Interviewer: The starting design is a 65-residue minibinder with this sequence: QKKLSPEKLEQVEQILFIQFFSDDPDLDEEEVIEVLDLDDDEEEVFLEIAEKHKKFLKKFKKRRR

Its target is the Activator of Hsp90 ATPase homologue 1/2-like C-terminal domain-containing protein from Cohaesibacter, or possibly one domain of it: MLKPIVKVIEVPCDALAAYQLFSMGMGSWWPLETRSISIHSTGMPAKALETDPVAGGAIIEIASDDTRHVWGCFADCDQPNSLAINFHMGQPLDHATYLTVSFLQMNAHRTLVKLVHGGWDSYGAIAAMMRDGYDTGWNEIFCFHYARSCEKPRFLRRA

Predicted starting complex, target first:
Amino acid sequence: MLKPIVKVIEVPCDALAAYQLFSMGMGSWWPLETRSISIHSTGMPAKALETDPVAGGAIIEIASDDTRHVWGCFADCDQPNSLAINFHMGQPLDHATYLTVSFLQMNAHRTLVKLVHGGWDSYGAIAAMMRDGYDTGWNEIFCFHYARSCEKPRFLRRA
Amino acid sequence: QKKLSPEKLEQVEQILFIQFFSDDPDLDEEEVIEVLDLDDDEEEVFLEIAEKHKKFLKKFKKRRR
């Protein structure tokens, strides 16, 4: 029984900005040129990632030929406190994992953001390899790219 | 002639995807053979798939120069 991945960072913006950057702004910080279904399957980078951050809303990669690849969907959206996502990156749904992101405002200008990624046992024999790969991937995607986007919060006050 | 079962093929494809997602530059092919309990024929098929994938990835690294 594999434990969830847990990543914790502190970002220099308030919880609402951190929440909106993660959910609505995912296409602005996710490294689509190196981490997408399009680049893995065809070698062509995805041109966009679109999110609909409401319960039932999808996370959709737009390929260069306008083909759509679903990464998952929001299971719950509690702005600015937390997101829950059914996350599969195009894998069969019986191997879907869960992703939760929580935002705890420490003061007016700083927020603690916690990412939890679990459900690994659904992968059976390869569960440890899948968990290990995602664990490493989140270091670049979440701990670096998302965290860096929070240093220059373009979504704050639309200004 | 020899093929991976649909289940093992799906698992191989998932492993190749996650190698792409991770920061690990190389696939541990012996670990995959052990984890999936591949026999000699299945191993041969897997290694061919892995080599194609490796060539695919190298092609894009060269283009990004």
């Amino acid at each position: 029984m594999l434990k969830p991945i847990v990543k914790v960072i502190e970002v220099p913006c308030d919880a609402l900005a951190a929440y909106q950057l993660f959910s609505m702004g995912m296409g602005s910080w996710w490294p689509l040129e190196t981490r997408s279904i399009s680049i893995h399957s065809t070698g062509m980078p995805a041109k966009a990632l679109e999110t609909d951050p409401v319960a039932g809303g999808a996370i959709i990669e737009i390929a260069s030929d306008d083909t759509r690849h679903v990464w998952g969907c929001f299971a719950d959206c509690d702005q600015p406190n937390s997101l829950a996502i059914n996350f599969h990156m195009g894998q069969p749904l019986d191997h879907a994992t869960y992703l939760t992101v929580s935002f705890l405002q420490m003061n007016a200008h700083r927020t603690l953001v916690k990412l939890v990624h679990g459900g690994w046992d659904s992968y059976g024999a390869i569960a440890a390899m899948m968990r290990d790969g995602y664990d490493t991937g989140w270091n670049e995607i979440f701990c670096f790219h998302y965290a860096r986007s929070c240093e220059k919060p373009r979504f704050l006050r639309r200004a | 002639q020899k093929k991976l079962s649909p289940e093992k093929l799906e698992q191989v494809e998932q492993i190749l995807f996650i190698q792409f997602f991770s920061d690990d530059p190389d696939l541990d092919e012996e670990e995959v053979i052990e984890v999936l309990d591949l026999d000699d024929d299945e191993e041969e098929v897997f290694l061919e798939i892995a080599e194609k994938h490796k060539k695919f990835l190298k092609k894009f690294k060269k283009r990004r120069r």

How does the binder sit?

Designer: Mainly on helix 1. Binder Q11, Q14, I15 and I18 lie along the target helix bearing M129 and M130 and the loop before it. Binder F17 and F20 meet target H40, while F21 reaches among target W30, M89 and Y134. Helices 2 and 3 touch the edges of the site. All structures here are predicted, and every verdict on binding is computed from their interfaces rather than measured.

Interviewer: Take that as the baseline until a design betters it. What about E10Y+F21V+E31L on the binder?

Designer: E10 touches target P92, E31 touches target M129, and F21 fills a hydrophobic pocket. Predicted binding is greatly reduced. No reliable placement emerges, so I can only suspect that valine leaves too much of the pocket empty.

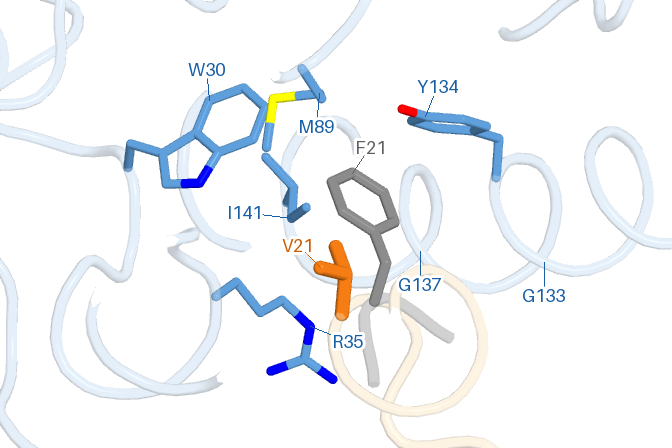
F21V beside target W30, M89 and Y134, with the old side chain gray, the new orange and target residues blue. Here and below, any dashes link polar atoms that lie close in one sampled model; the text goes by what most predictions agree on, which may be fewer bonds.

Interviewer: And F17R+S22T?

Designer: F17 rests on target H40 and M89, and S22 on target G133 and T136. The pair is predicted to weaken binding. R17 hydrogen-bonds to the target backbone at M89 and G90, while T22 loses G133. Those bonds may be poor compensation for a ring's packing.

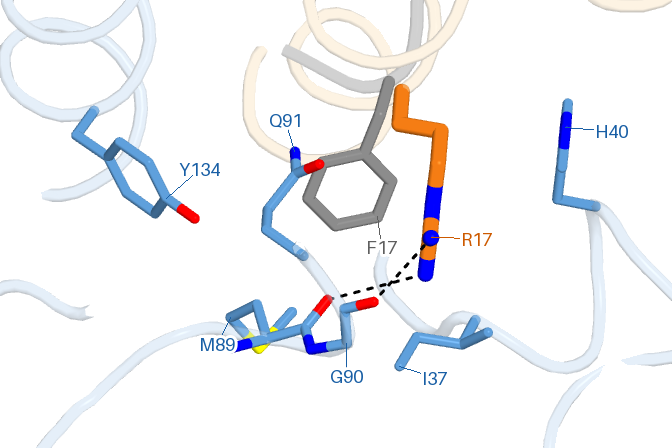
F17R near target H40, M89 and G90.

Interviewer: What does Q11K+D23F do?

Designer: Q11 lies against target I126, and D23, in the loop after helix 1, grazes target R35. The predicted effect is negative. K11 keeps its partner and F23 settles against target T34 and R35, so the contacts leave the decline unexplained.

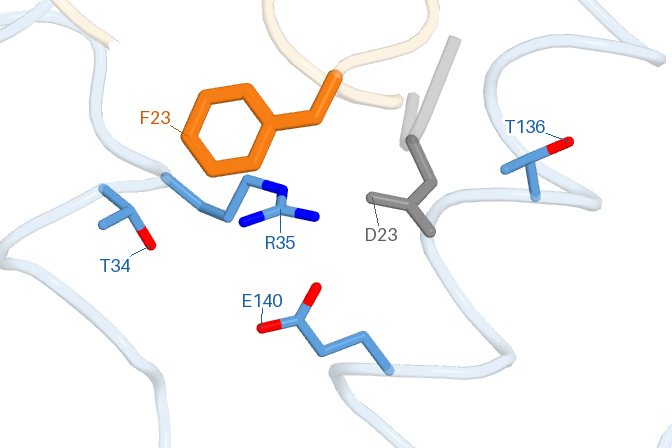
D23F near target T34, R35 and E140.

Interviewer: How about E31V+H53T+R64K?

Designer: E31 meets target M129. On helix 3, H53 brushes target H40 and R64 has no lasting partner. The modelled interface deteriorates. Neither V31 nor T53 holds a contact, and K64 comes near target R35, so lost packing and repulsion between positive charges could both contribute.

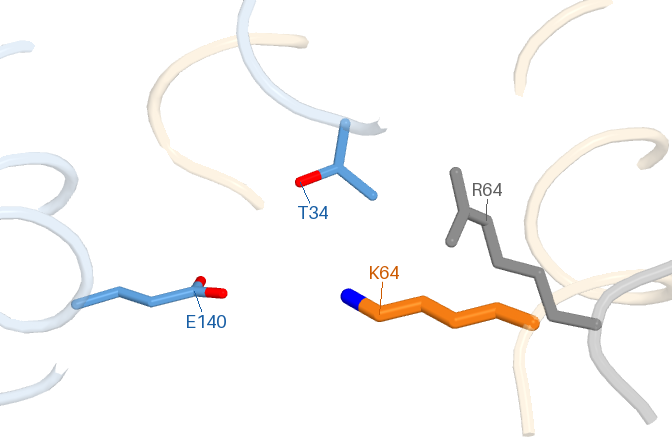
R64K with target T34 and E140, the old binder overlaid on the new pose.

Interviewer: Consider I15N+L16Q+E31R.

Designer: I15 covers target I126 and M129, L16 skims target H40, and E31 also meets M129. Predicted binding is sharply reduced. R31 gains a salt bridge to target D132, but N15 hardly reaches its neighbours and Q16 stays marginal. A small polar amide at 15 probably suits that greasy patch badly.

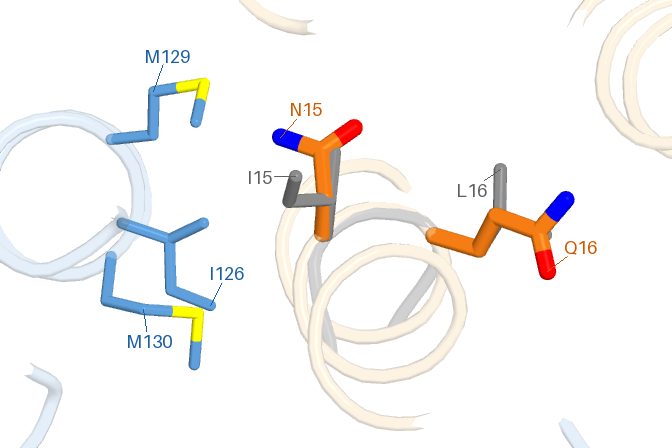
I15N+L16Q with target I126, M129 and M130.

Interviewer: What happens with L16R+F21W+F56S?

Designer: L16 is just within reach of target H40, F21 occupies the pocket, and F56 lies over target H40 and G43. The predicted effect is negative. R16 now leans on H40, W21 stays in the pocket but loses target G137, and S56 disengages. The larger ring may fit less neatly, though its share cannot be separated.

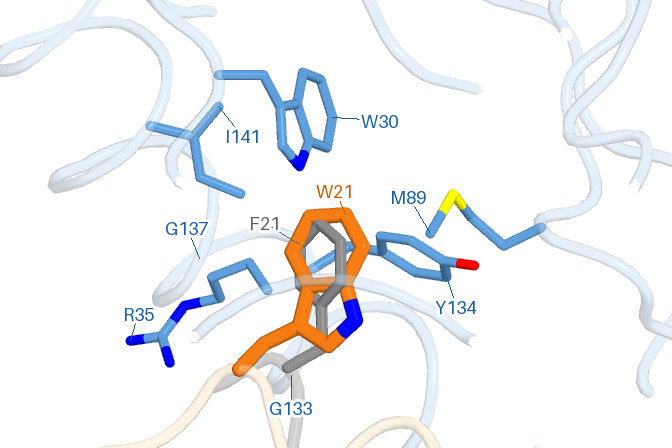
F21W among target W30, R35, M89 and Y134.

Interviewer: And Q14S+S22A?

Designer: Q14 contacts target Y123, I126 and M130, while S22 faces target G133 and T136. Predicted binding is improved, and this becomes the baseline. S14 keeps M130 and hydrogen-bonds to target Q91. A22 keeps both neighbours, and alanine plausibly suits a helix pressed close to a glycine. Binder H53 and R63 also gain hydrogen bonds, to target H40 and the G43 backbone respectively. Either replacement could be responsible.

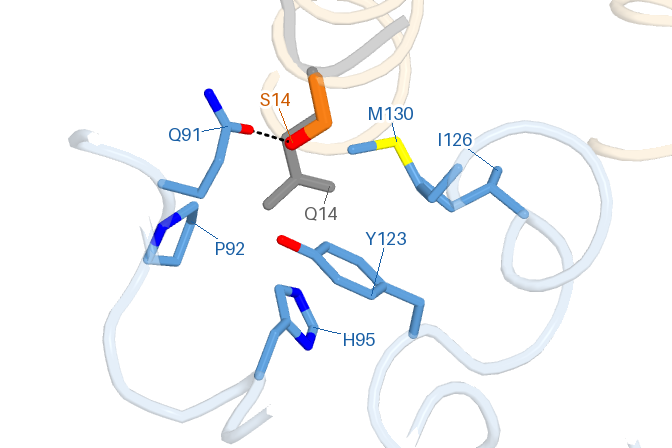
Q14S near target Q91, Y123, I126 and M130.

Interviewer: From there, what of A22T+D23Q+V32Y?

Designer: A22 sits against target G133 and T136, D23 near the similarly negative target E140, and V32 on target M129. The modelled interface deteriorates badly. T22 and Q23 engage target R35 and Y32 keeps M129, but binder F21 loses target G137 and binder H53 loses its hydrogen bond. Added bulk may shift the binder in its seat.

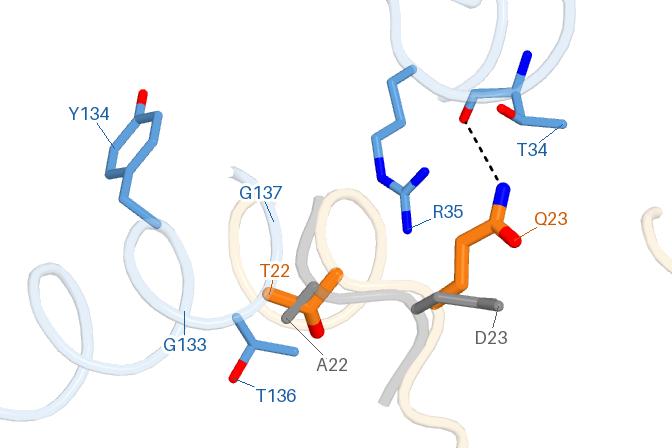
A22T+D23Q near target R35, G133 and T136.

Interviewer: How does I15E+F21R fare?

Designer: I15 shields target I126 and M129, and F21 fills the pocket. This is predicted to weaken binding severely, and the binder finds no dependable position. Burying charges against two nonpolar surfaces is the likely cost.

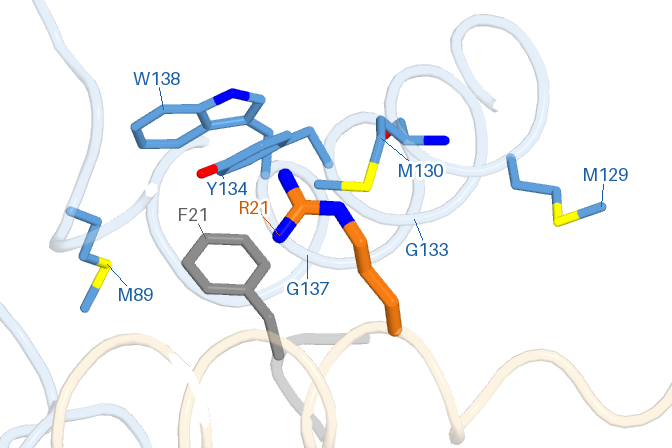
F21R overlaid on the earlier design's pose, with target M89, Y134 and W138.

Interviewer: What about I15V+F21K+F60S?

Designer: Along with those same two positions, it changes F60, which touches target T34 and I39. The predicted effect is strongly negative. V15 keeps its partners, and S60 retains I39 and bonds to the backbone of target E33. K21, however, only grazes target R35, which suggests that the vacated pocket is the main problem.

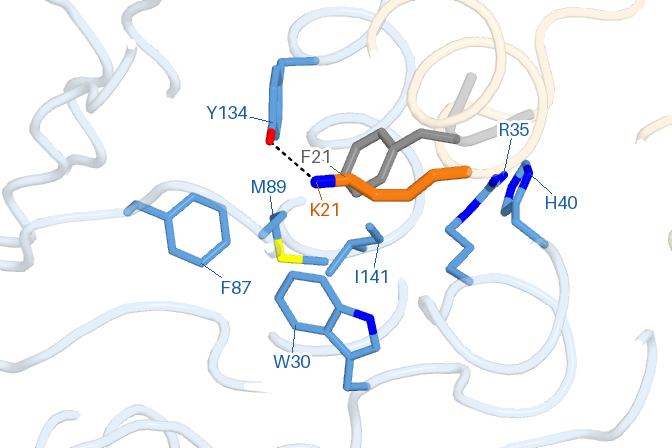
F21K with target W30, R35, M89 and Y134.

Interviewer: Suppose the replacements are E10L+F17L+F20L.

Designer: In this baseline E10 touches target P92 and hydrogen-bonds to target H95. F17 meets target H40, M89 and Q91, and F20 meets target R35, I39 and H40. Predicted binding is reduced. L10 lacks the hydrogen bond, and neither L17 nor L20 holds H40. Leucine is hydrophobic, but perhaps cannot match a ring's broad face against histidine.

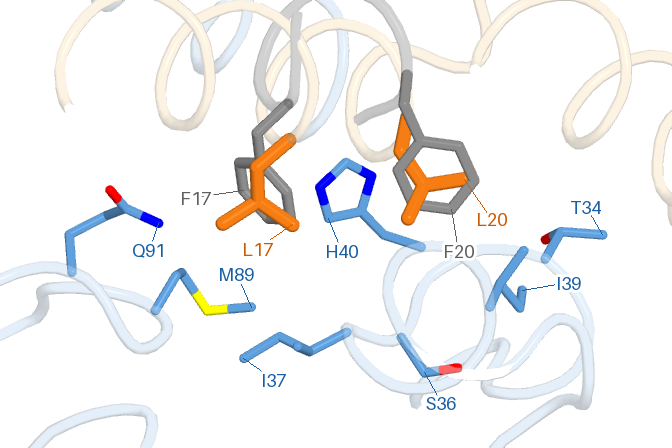
F17L+F20L near target I37, I39, H40 and M89.

Interviewer: And I15V+F17L+R64M?

Designer: I15 lies on target I126 and M129, F17 spans target H40, M89 and Q91, and R64 now touches target T34. Together the replacements are predicted to weaken binding. V15 preserves its contacts, M64 moves to target E33, and L17 keeps only H40. Again leucine seems to cover too little.

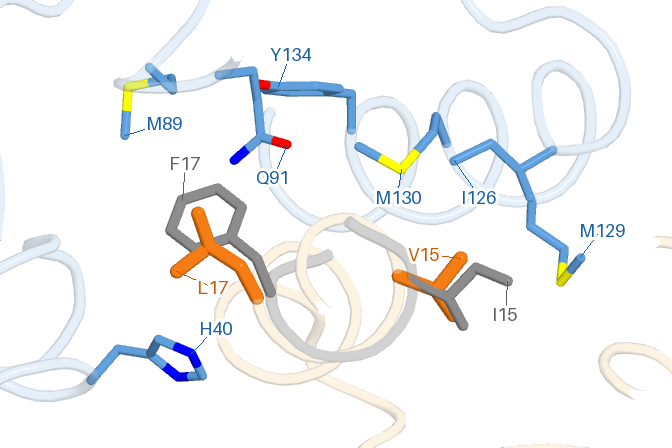
I15V+F17L with target H40, M89, I126 and M129.

Interviewer: What comes of S14W+I18V+F21K?

Designer: S14 bonds to target Q91, I18 rests on target M130, G133 and Y134, and F21 is in the pocket. Predicted binding is drastically reduced, with no trustworthy arrangement to inspect. Lysine at 21 is again suspect, though tryptophan might also crowd position 14.

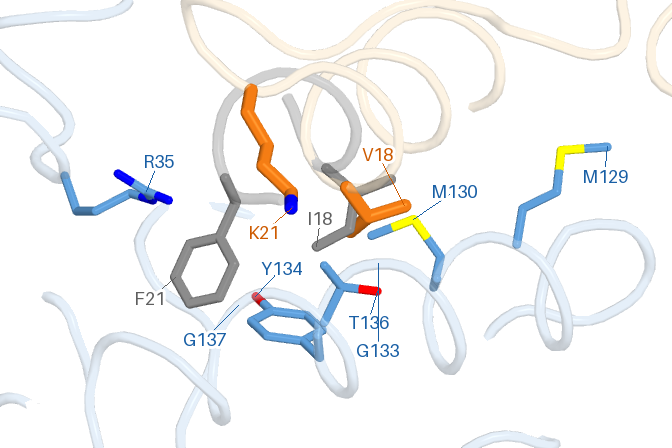
I18V+F21K overlaid on the earlier design's pose, with target R35, M130 and Y134.

Interviewer: How about L16Q+F17I?

Designer: L16 only brushes target H40, whereas F17 stretches from there to target M89 and Q91. The modelled interface deteriorates markedly. Both new residues touch H40, but I17 gives up M89 and Q91, and binder V35 leaves target M129. A short, branched side chain probably cannot bridge the surface facing position 17.

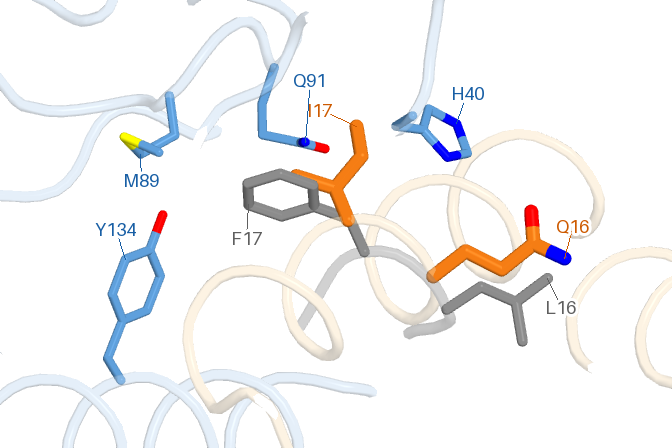
L16Q+F17I near target H40, M89 and Q91.

Interviewer: And I18A+F56K+F60L?

Designer: I18 contacts target M130, G133 and Y134, F56 target H40, and F60 target T34 and I39. The modelled interface improves, making this the baseline. A18 keeps M130 and Y134, K56 hydrogen-bonds to the H40 backbone, and L60 retains I39. Binder F20 adds target S36, and binder F21 adds target W138. A smaller residue at 18 may let helix 1 settle closer, but no design isolates that replacement.

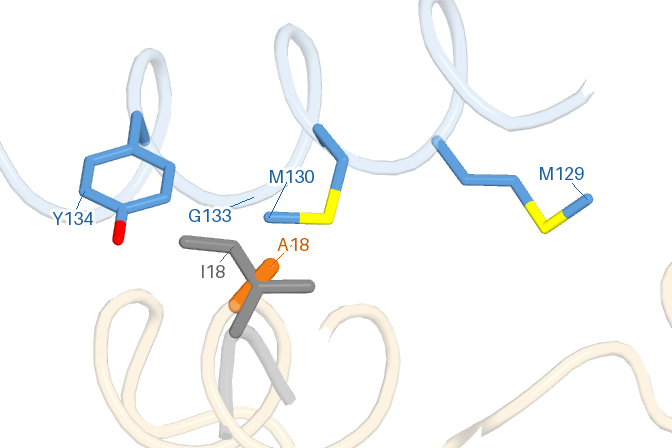
I18A beside target M130, G133 and Y134.

Interviewer: What does L9Q+E31R+V32T do to that baseline?

Designer: L9 has no regular partner, E31 leans on target M129, and V32 just reaches it. Predicted binding is essentially unchanged. R31 keeps M129 and again forms a salt bridge with target D132, while Q9 and T32 add nothing. An exposed ion pair may earn little because water competes for both charges.

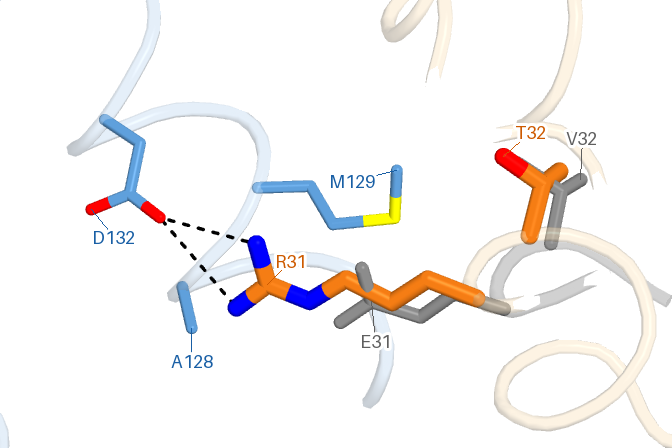
E31R+V32T near target A128, M129 and D132.

Interviewer: Consider I15Y+R63Q.

Designer: I15 covers target I126 and M129, and R63 bonds to the backbone of target G43. The predicted effect is about neutral, so the baseline stays. Y15 keeps M129, while binder L36 picks up I126, perhaps compensating. The hydrogen bonds from binder positions 53 and 63 vanish, suggesting that neither is essential.

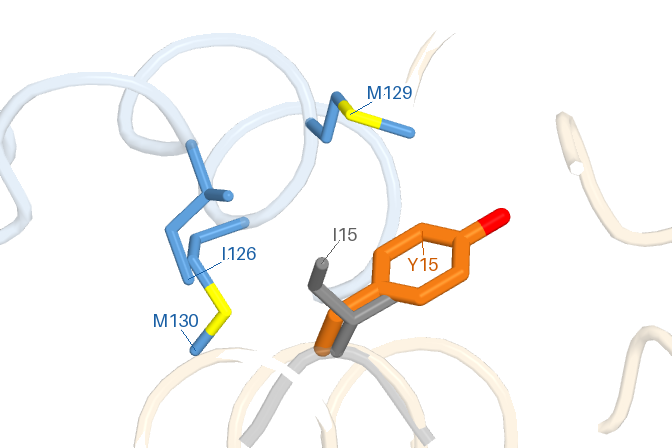
I15Y with target I126, M129 and M130.

Interviewer: What about F17W+A18V?

Designer: F17 touches target H40, M89 and Q91, and A18 target M130 and Y134. Predicted binding stays much the same, and neither is carried forward. W17 adds target S36 and I37 and a hydrogen bond to Y134, and V18 adds target G133. Yet binder F20 loses S36 and binder F21 loses target W138, so gains and losses may cancel.

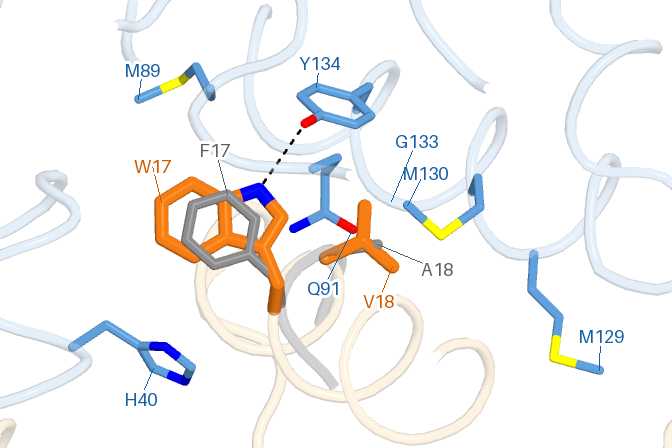
F17W+A18V among target H40, M89, M130 and Y134.

Interviewer: Which design comes out best overall?

Designer: The one carrying Q14S+I18A+S22A+F56K+F60L. Its predicted binding is greatly improved over the start, and its interface is modelled with confidence. Its sequence is: QKKLSPEKLEQVESILFAQFFADDPDLDEEEVIEVLDLDDDEEEVFLEIAEKHKKKLKKLKKRRR

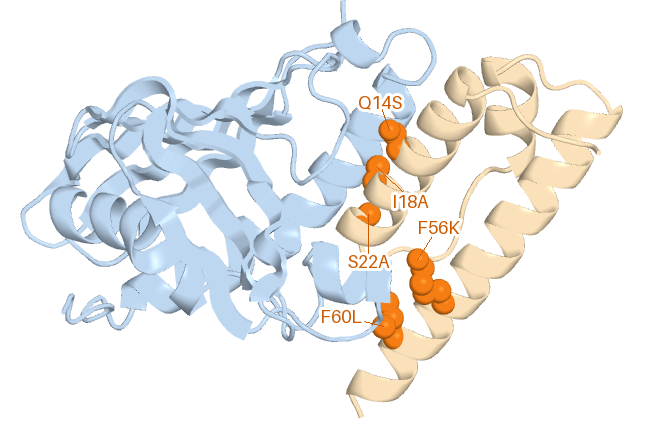
The whole final complex, with the target pale blue, the binder pale orange and side chains that differ from the start as orange spheres.

Interviewer: So what does this target want from a binder?

Designer: The predictions favor a helix that presents aromatic rings with small residues beside them. Foremost is binder F21, in the pocket of target W30, M89, Y134, G137, W138 and I141, with a backbone hydrogen bond to target R35. Position 17 favors phenylalanine or tryptophan across target H40, M89 and Q91, and F20 covers the target from T34 to H40. Around these, the favored combination is serine at 14 and alanine at 18 and 22, with a sizeable, largely nonpolar residue at 15 over target M129. On helix 3, lysine at 56 and leucine at 60 can stand in for rings.

The predictions argue against a small or charged residue at 21, aliphatic or charged residues at 17, and asparagine or glutamate at 15. Extra polar bonds at the rim do not appear to rescue lost central packing. Because every design combines replacements, each of these preferences remains an inference.